The target was an FeS cluster biogenesis domain-containing protein from bacteria.

Target sequence: MKQKQIFEITDNAAKQIIKSSESTDSKDWPLRIAVNVSEDGKFNYLMGFDQSKEEDLRLKINSVEIIISPDSMIHLKNCKLDFVELDKGKGTREFIFLNPNDPAYTPPDDSLDENITHDL

Starting nanobody, numbered sequentially rather than by an antibody scheme: EVQLVESGGGLVQPGGSLTLSCAASGSNLNSYYLAWYRQAPGKKRELVAGIDILGSTNYADSVKGRFTISRDNAKNSVYLQMNSLRAEDTAVYYCAVVSVSDPKNYHWGQGTLVTVSS

Backbone model:
């Protein structure tokens, strides 16, 4: 793995991934993270528990084993996966990809300054 | 090879509710993203809702707050609870799955018709 191909997950995300692997009887399976880039340039993120393949990049991050194909990894450099509450007051937490390679990415601090805007 | 069977479509009045179900066979779904799409006559097929194994969901803006996707991994099933139905929700609804290891290759069910009419 090259030094500049860092993918991270937060402690919050790691805890939730481990919880999901136990509840789905997938604790011996790494989490595959994939990115499909549409013709219009939209990033589509997919996650699932899967067997590794020879070509996969295998990472162990915060006690979670992650596998990423080379085709997806080029879109995930310096990306961080977090598990946060997006809608204040609703109590639901969601995985988000903080990915500087994604044209639609907005840094989290900017989202706190926005007034009432309807959904994107 | 994954096979998908939708059910639960039908005729319902505006403001009503329906639950769509999709049962998968041929593989467990732990490595799959699960989704509901719909296609109205003369329109392109569009995403309605999606859910991954970690429980992360995505909704079309037109259905947020009215529709809820869920999955039951033990039953190899995905559900779409549709509340507050409107005439514009009339469409054939398709269950779809895509393996995270082959993320451009969607597998589709046969579709189930939902008609919202007085």
């Amino acid at each position: 793995m090259k030094q500049k191909q860092i993918f991270e997950i937060t402690d919050n995300a790691a805890k939730q991934i481990i919880k999901s692997s136990e509840s789905t009887d997938s604790k011996d399976w790494p989490l595959r993270i994939a990115v499909n880039v549409s013709e219009d340039g939209k990033f589509n993120y997919l996650m699932g528990f899967d067997q590794s393949k020879e070509e996969d990049l295998r990472l162990k991050i915060n006690s979670v084993e992650i596998i990423i194909s080379p085709d997806s990894m080029i879109h995930l450099k310096n990306c961080k996966l977090d598990f946060v509450e997006l809608d204040k007051g609703k109590g639901t937490r969601e995985f988000i990809f903080l990915n500087p390679n994604d044209p639609a990415y907005t840094p989290p601090d900017d989202s706190l300054d926005e007034n009432i805007t309807h959904d994107l | 090879e994954v096979q998908l069977v939708e059910s639960g479509g039908g005729l319902v009045q505006p403001g009503g509710s329906l639950t769509l179900s999709c049962a998968a066979s041929g593989s467990n779904l732990n490595s799959y993203y699960l989704a509901w799409y719909r296609q109205a006559p003369g329109k392109k097929r569009e995403l309605v809702a999606g859910i991954d194994i970690l429980g992360s969901t995505n909704y079309a803006d037109s259905v947020k707050g009215r529709f809820t996707i869920s999955r039951d991994n033990a039953k190899n099933s995905v559900y779409l609870q549709m509340n507050s139905l409107r005439a514009e929700d009339t469409a054939v609804y398709y269950c779809a799955v895509v393996s995270v290891s082959d993320p451009k290759n969607y597998h589709w069910g046969q579709g189930t018709l939902v008609t919202v009419s007085s």

All structures and outcomes here were computed, from predictions of the binding interface, and none was measured.

## Candidate 1

We begin with four changes to the nanobody, S31Y in CDR1 and D52W, I53A and S56V in CDR2, which together were predicted to be strongly deleterious. Binder I53 had rested against target T24, G48 and F49, while the other three residues only grazed the surface. The candidate could not be placed reliably on the target, so there were no new contacts to examine. The starting design remained the current lead.

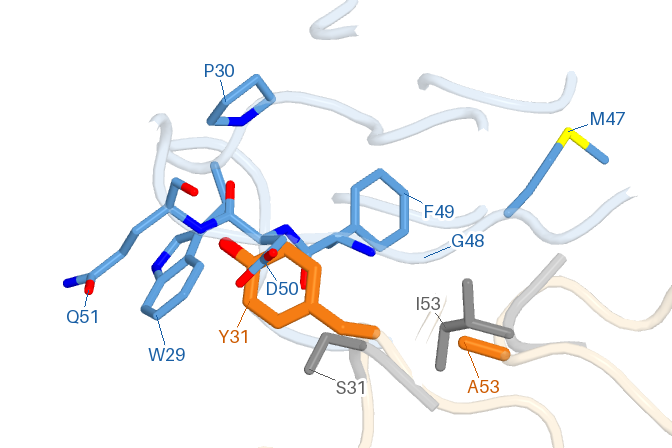
S31Y and I53A are laid onto the earlier design's pose near target W29, G48, F49 and D50, with old side chains in gray, new ones in orange and target residues in blue. These views use one predicted model apiece and draw its polar contacts as dashes; the discussion ignores those that don't recur across predictions.

## Candidate 2

Combining L54W in CDR2 with V98I, V100W and S101N in CDR3 gave a far poorer predicted binder. Binder L54 had sat in a hydrophobic pocket formed by target I17, L31, M47, F49 and F95, and binder V100 had lain across target R32 and L46 to G48. No dependable binding mode emerged. Tryptophan may have been too bulky at either site, though neither was tested separately.

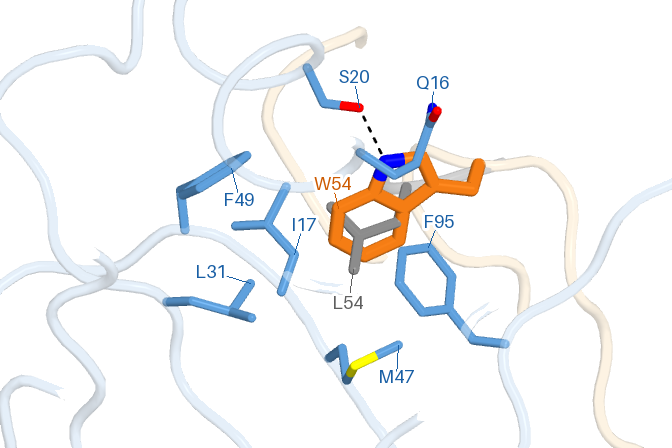
L54W is shown among target I17, L31, M47, F49 and F95.

## Candidate 3

A single charge reversal in CDR3, K104D, was expected to hurt. The lysine had leaned on target N36, and the aspartate made a hydrogen bond to it, while binder P103 gained contact with target A34. Further away, however, binder N30 lost its hydrogen bonds to target S26 and the F49 backbone, and binder I53 came off target T24. Those losses probably outweighed the local gains.

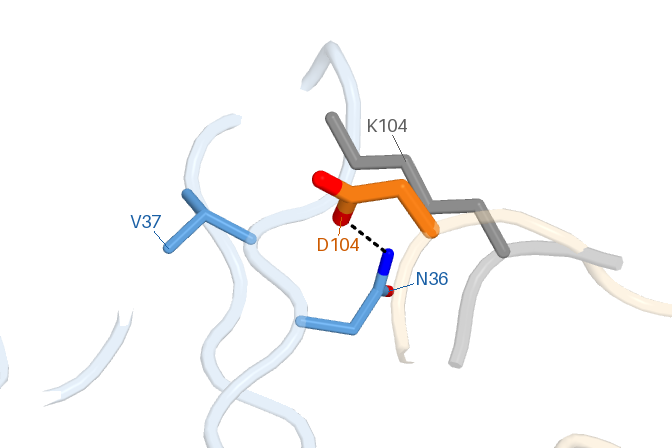
K104D is shown beside target N36 and V37.

## Candidate 4

With L54W and T57K, both in CDR2, the modelled interaction got much weaker. Binder T57 had no consistent contact with the target, whereas L54 had occupied the hydrophobic pocket. The candidate found no convincing position. Crowding by the large indole ring seemed the likelier cause, although a contribution from the lysine could not be excluded.

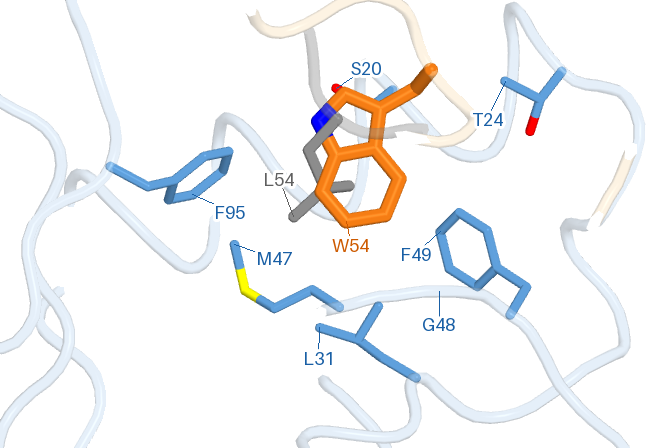
L54W is shown with target S20, T24, L31, M47, F49 and F95.

## Candidate 5

Next came D52G, L54F, V98N and S101T, a set predicted to be highly deleterious. The phenylalanine still reached the pocket and added target S20, and binder T101 formed a hydrogen bond to target D50. But binder N98 only brushed target L46, where valine had fitted closely, and binder G52 lost the faint contact with target M47.

The nanobody also shifted. Its I53 gained target M47 and left T24, and its N30 lost the hydrogen bonds to target S26 and F49. The new contacts apparently did not make up for that displacement.

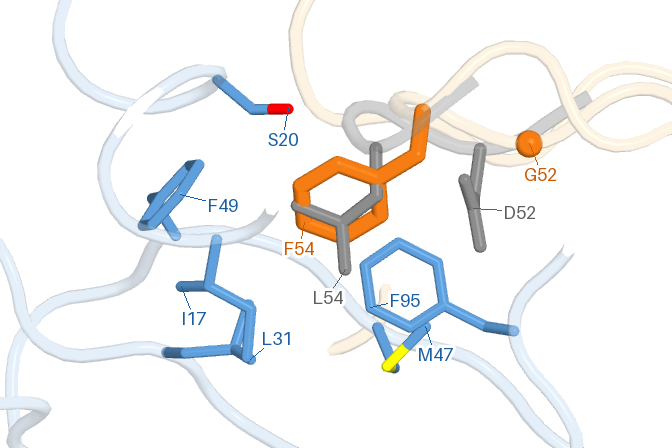
L54F and D52G are shown with target I17, S20, L31, M47, F49 and F95.

## Candidate 6

The pair S56G and P103Y was expected to hurt badly. Binder S56 had only skimmed target F95, while binder P103 had pressed against target L46. No trustworthy complex was predicted afterwards. Adding a glycine and removing a proline can both loosen loops, and tyrosine needs much more room than proline, so several explanations remained open.

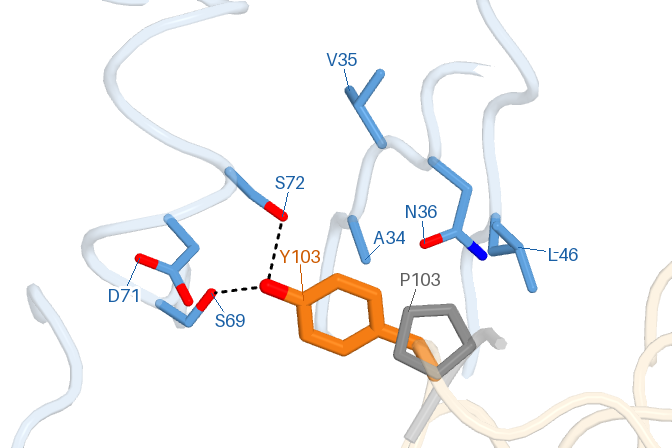
P103Y is shown near target A34, V35, N36 and L46.

## Candidate 7

Y33D in CDR1, together with D52N in CDR2, made a poorer predicted binder. Binder position 33 still lay against target L46, position 52 still grazed target M47, and binder S56 gained closer contact with target F95. These contacts did not explain the decline. One possibility was the cost of placing a charged aspartate against a hydrophobic leucine.

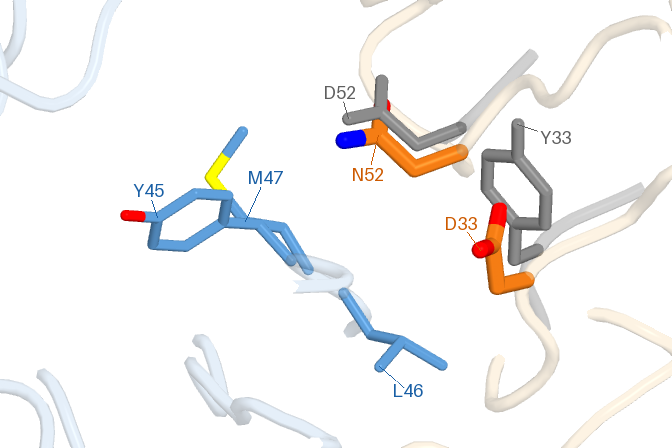
Y33D and D52N are shown alongside target Y45, L46 and M47.

## Candidate 8

When S31V, L54V, V100I and K104S were introduced together, the modelled interaction became far weaker. The candidate had no reliable placement. Two of the changes looked conservative, but they fell on binder L54 and V100, both closely fitted to the target. A shorter valine may have underfilled the pocket around target F49 and F95, although blame could not be assigned among the four.

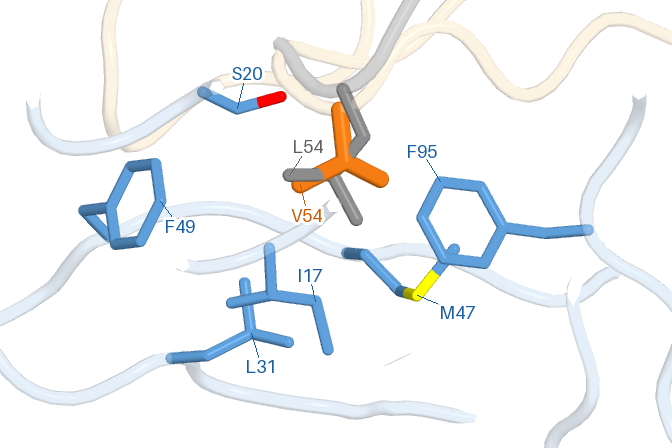
L54V is shown among target I17, L31, M47, F49 and F95.

## Candidate 9

N30R and V100P were jointly predicted to be deleterious. Binder R30 kept the backbone hydrogen bond with target F49 and settled against target W29, but gave up the asparagine's bonds to target S26 and the T24 backbone. Binder P100 retained target R32, L46 and M47 while losing G48. Either set of losses might have mattered, as might the constraint that proline put on CDR3.

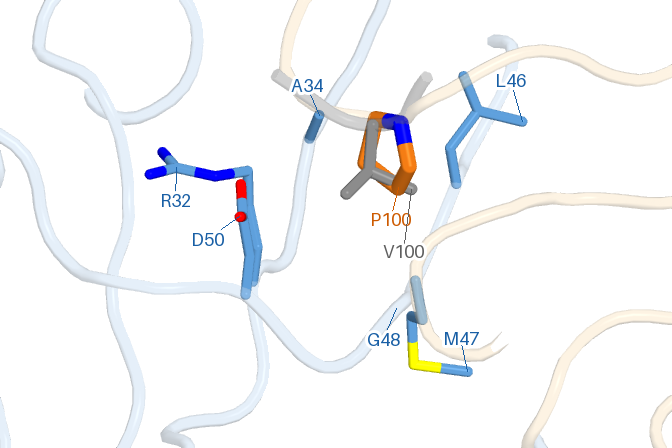
V100P is shown against target R32, L46, M47 and G48.

## Candidate 10

The candidate carrying I53N and K104T was a much poorer predicted binder. In the current lead, binder I53 had contacted target T24, G48 and F49, and binder K104 had contacted target N36. With both replaced, the prediction settled on no clear arrangement, leaving the cause unresolved.

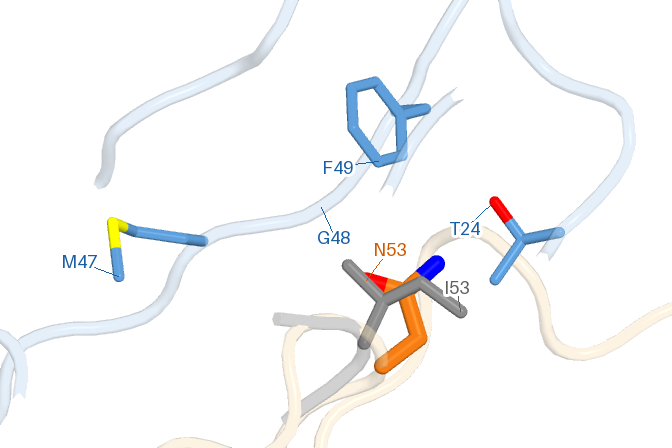
I53N is shown near target T24, M47, G48 and F49.

## Candidate 11

On its own, K104R was predicted to be neutral. Arginine preserved the positive charge but touched target N36 more lightly than lysine had, which suggested that close packing there contributed little. The change was not kept, and the starting design was still the current lead.

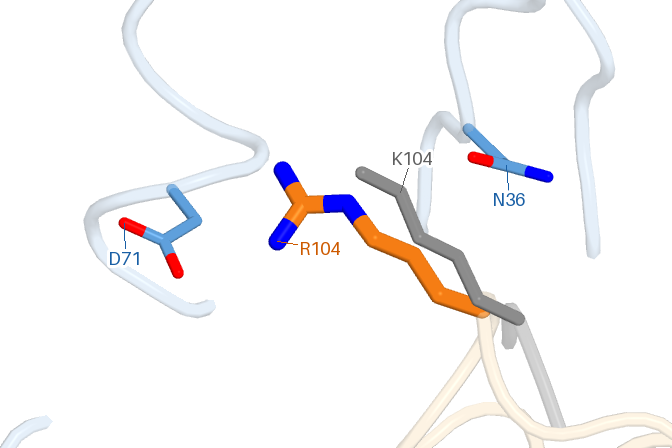
K104R is shown with target N36 and D71.

## Candidate 12

Two CDR3 changes, V98M and S101L, were expected to hurt severely. Binder V98 had sat against target L46, and binder S101 at the edge of the charged target residues R32, D50 and K53. The resulting complex was too uncertain to interpret. Methionine may have been too long for its site, or leucine ill suited to such polar neighbours.

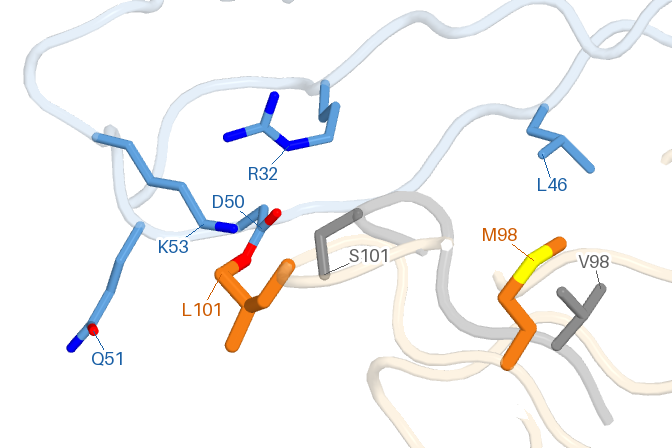
S101L and V98M are shown with target R32, L46, D50 and K53.

## Candidate 13

I53G, which removed a CDR2 side chain altogether, was predicted to be beneficial. Isoleucine had lain against target T24, G48 and F49, whereas glycine made a backbone-to-backbone hydrogen bond with target M47. Other binder residues gained contacts too: L54 with target S20, V100 with target D50 and P103 with target A34.

Glycine's small size and conformational freedom probably let the loop approach the target strand closely enough to pair with it. Because the change came alone, the credit was its own, and this candidate became the current lead.

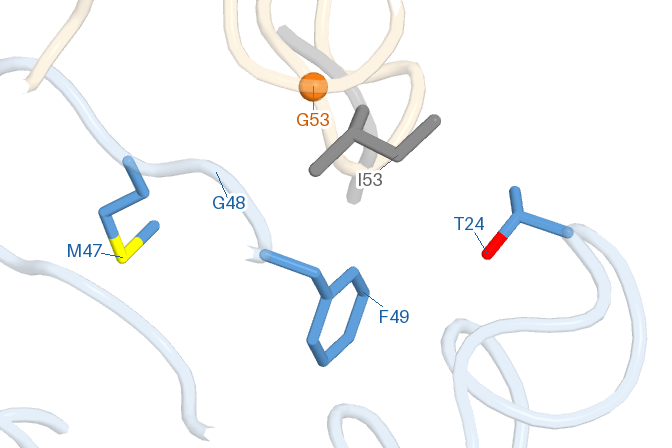
I53G is shown beside target T24, M47, G48 and F49.

## Candidate 14

Adding S31R, D52V, V100F and P103M to that lead made the modelled interaction much weaker. Binder S31 had contacted target D50, binder P103 had met target A34, and binder V100 had spanned target R32, L46 to G48 and D50. No credible binding mode remained. All three positions received larger side chains, so crowding was plausible, though a role for D52V could not be ruled out.

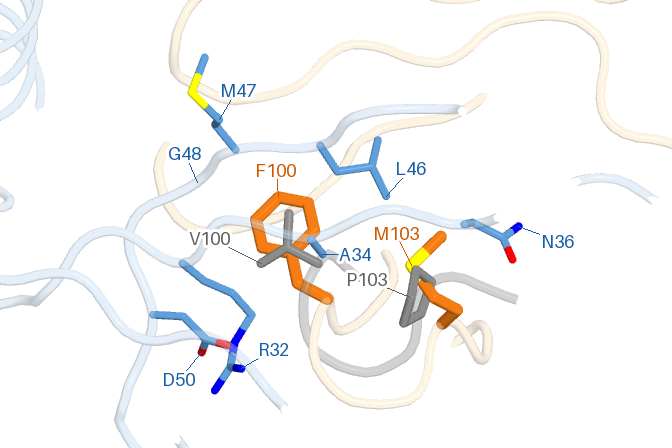
V100F and P103M are shown with target R32, A34, L46, M47 and D50.

## Candidate 15

V98I added just one carbon to the binder and was expected to hurt. In the current lead, the valine made only glancing contact with target L46, and isoleucine pressed against it more fully. The contacts therefore gave no explanation, but they did show that closer packing need not improve a prediction. Valine stayed.

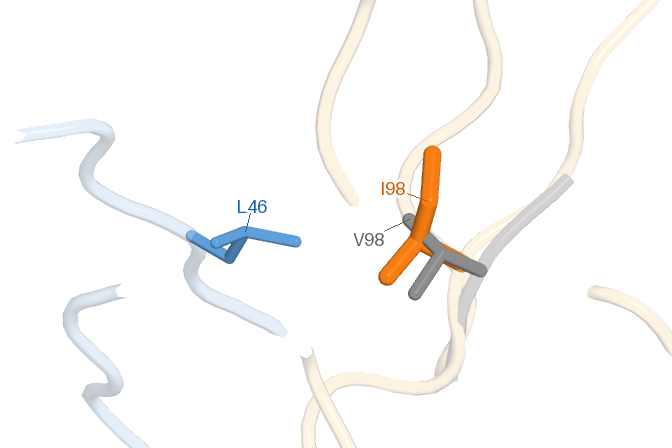
V98I is shown next to target L46.

## Candidate 16

The lone change L54H produced a far poorer predicted binder. The leucine had been surrounded by target I17, S20, L31, M47, F49 and F95, and with histidine the nanobody could no longer be positioned with confidence. This result isolated position 54. Taken with the tryptophan, phenylalanine and valine candidates, it suggested that the pocket favored both the shape and the nonpolar character of leucine.

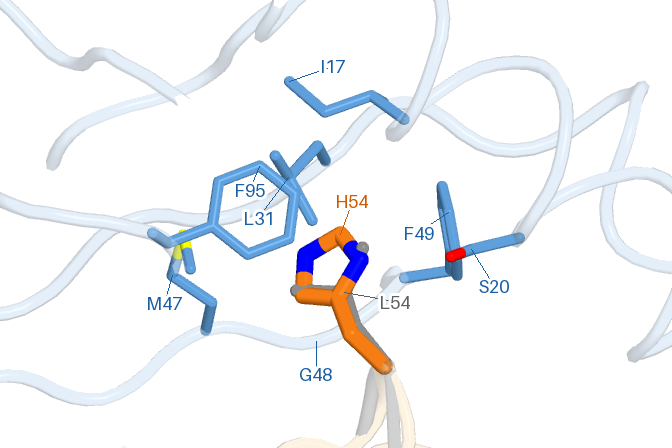
L54H is laid onto the earlier design's pose among target I17, S20, L31, M47, F49 and F95.

## Candidate 17

With N28D and Y33N in CDR1, the modelled interaction got stronger. Binder N33 kept the tyrosine's contact with target L46 and added a hydrogen bond to the backbone of target M47. Binder position 28 had no lasting contact before or after.

The new bond was the likelier explanation, since asparagine can donate a side-chain hydrogen bond and the aspartate tried earlier ordinarily cannot. Neither change was tested alone, however. Both joined G53 in the current lead.

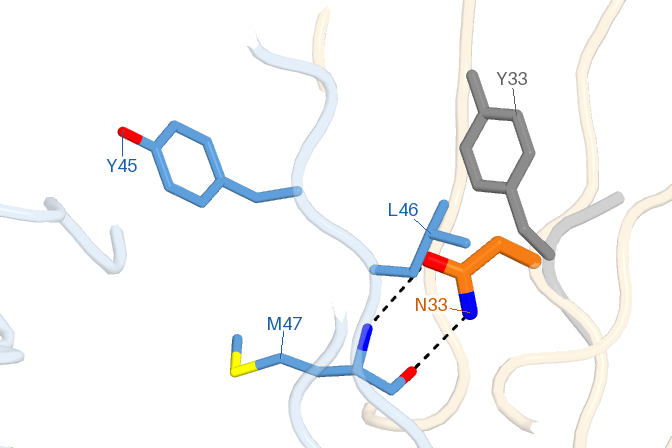
Y33N is shown alongside target Y45, L46 and M47.

## Candidate 18

N30R, D52N, K104D and Y106I, spread across all three CDRs, were together expected to help. Binder N30 had by then lost steady contact with the target. Arginine there hydrogen-bonded to the backbone of target D25, lay against W29 and restored the backbone pairing with F49. Binder D104 formed a hydrogen bond to target N36, and binder S31 gained one to target D50.

Meanwhile, binder N52 still only grazed target M47, binder I106 gave up the tyrosine's light touch on target N36 and N44, and binder L54 lost target I17. Three of these changes had appeared in poorer candidates, K104D by itself, so their value may have depended on the surrounding sequence. None could be credited individually, and all four were carried into the current lead.

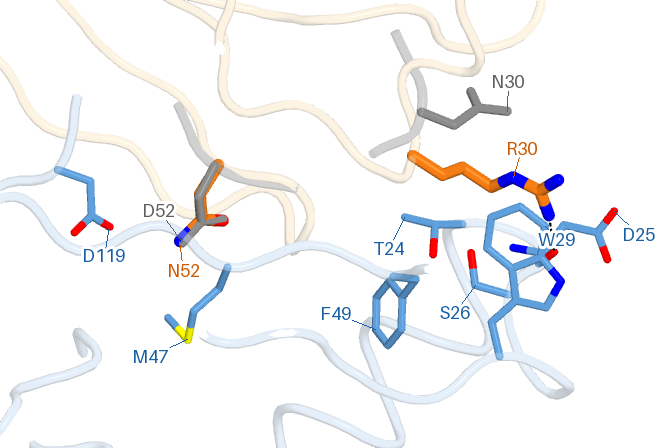
N30R and D52N are shown with target D25, W29, M47 and F49.

## Candidate 19

The combination of N58V and V98L was predicted to be deleterious. Binder position 58 lost a faint contact with target D119, while binder L98 rested against target L46 as valine had. The contacts offered little explanation, although the result was consistent with the preference for valine seen with V98I. Neither change was kept.

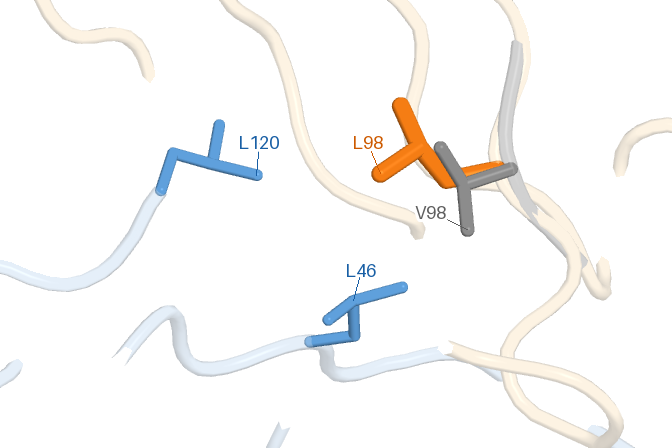
V98L is shown with target L46 and L120.

## The resulting design

Candidate 18 was the best overall, a far better predicted binder than the starting nanobody, with a confidently modelled interface. It carried N28D, N30R, Y33N, D52N, I53G, K104D and Y106I.

Final sequence: EVQLVESGGGLVQPGGSLTLSCAASGSDLRSYNLAWYRQAPGKKRELVAGINGLGSTNYADSVKGRFTISRDNAKNSVYLQMNSLRAEDTAVYYCAVVSVSDPDNIHWGQGTLVTVSS

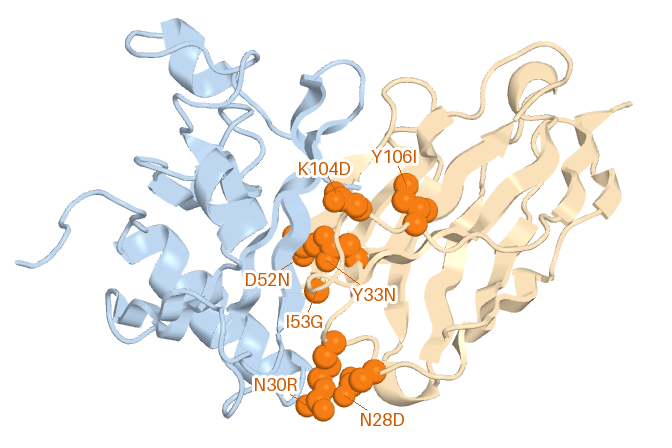
The whole final complex is shown with the target in pale blue, the binder in pale orange and the side chains that differ from the start as orange spheres.

## What this target wanted

The predictions favored a binder that hydrogen-bonded to the backbone of the target strand running from Y45 to F49. Glycine at binder position 53 and asparagine at 33 engaged target M47, while binder R30 and S31 engaged target F49. Around that core, binder R30 reached target D25 and W29, binder D28 also met W29 in the final model, and binder S31 bonded to target D50. Aspartate at binder position 104 bonded to target N36, but was favored only as part of a combination.

The preferred hydrophobic contacts came from modestly sized side chains: leucine at binder position 54 in the pocket of target L31, M47, F49 and F95, and valines at binder positions 98 and 100, with proline at 103, around target L46. Every candidate that replaced one of these was a poorer predicted binder, though only positions 54 and 98 were tested alone. The predictions thus argued against a polar or differently shaped residue at binder position 54 and against extra bulk at those CDR3 contacts, and in favor of compact residues that let the loops lie close to the target strand.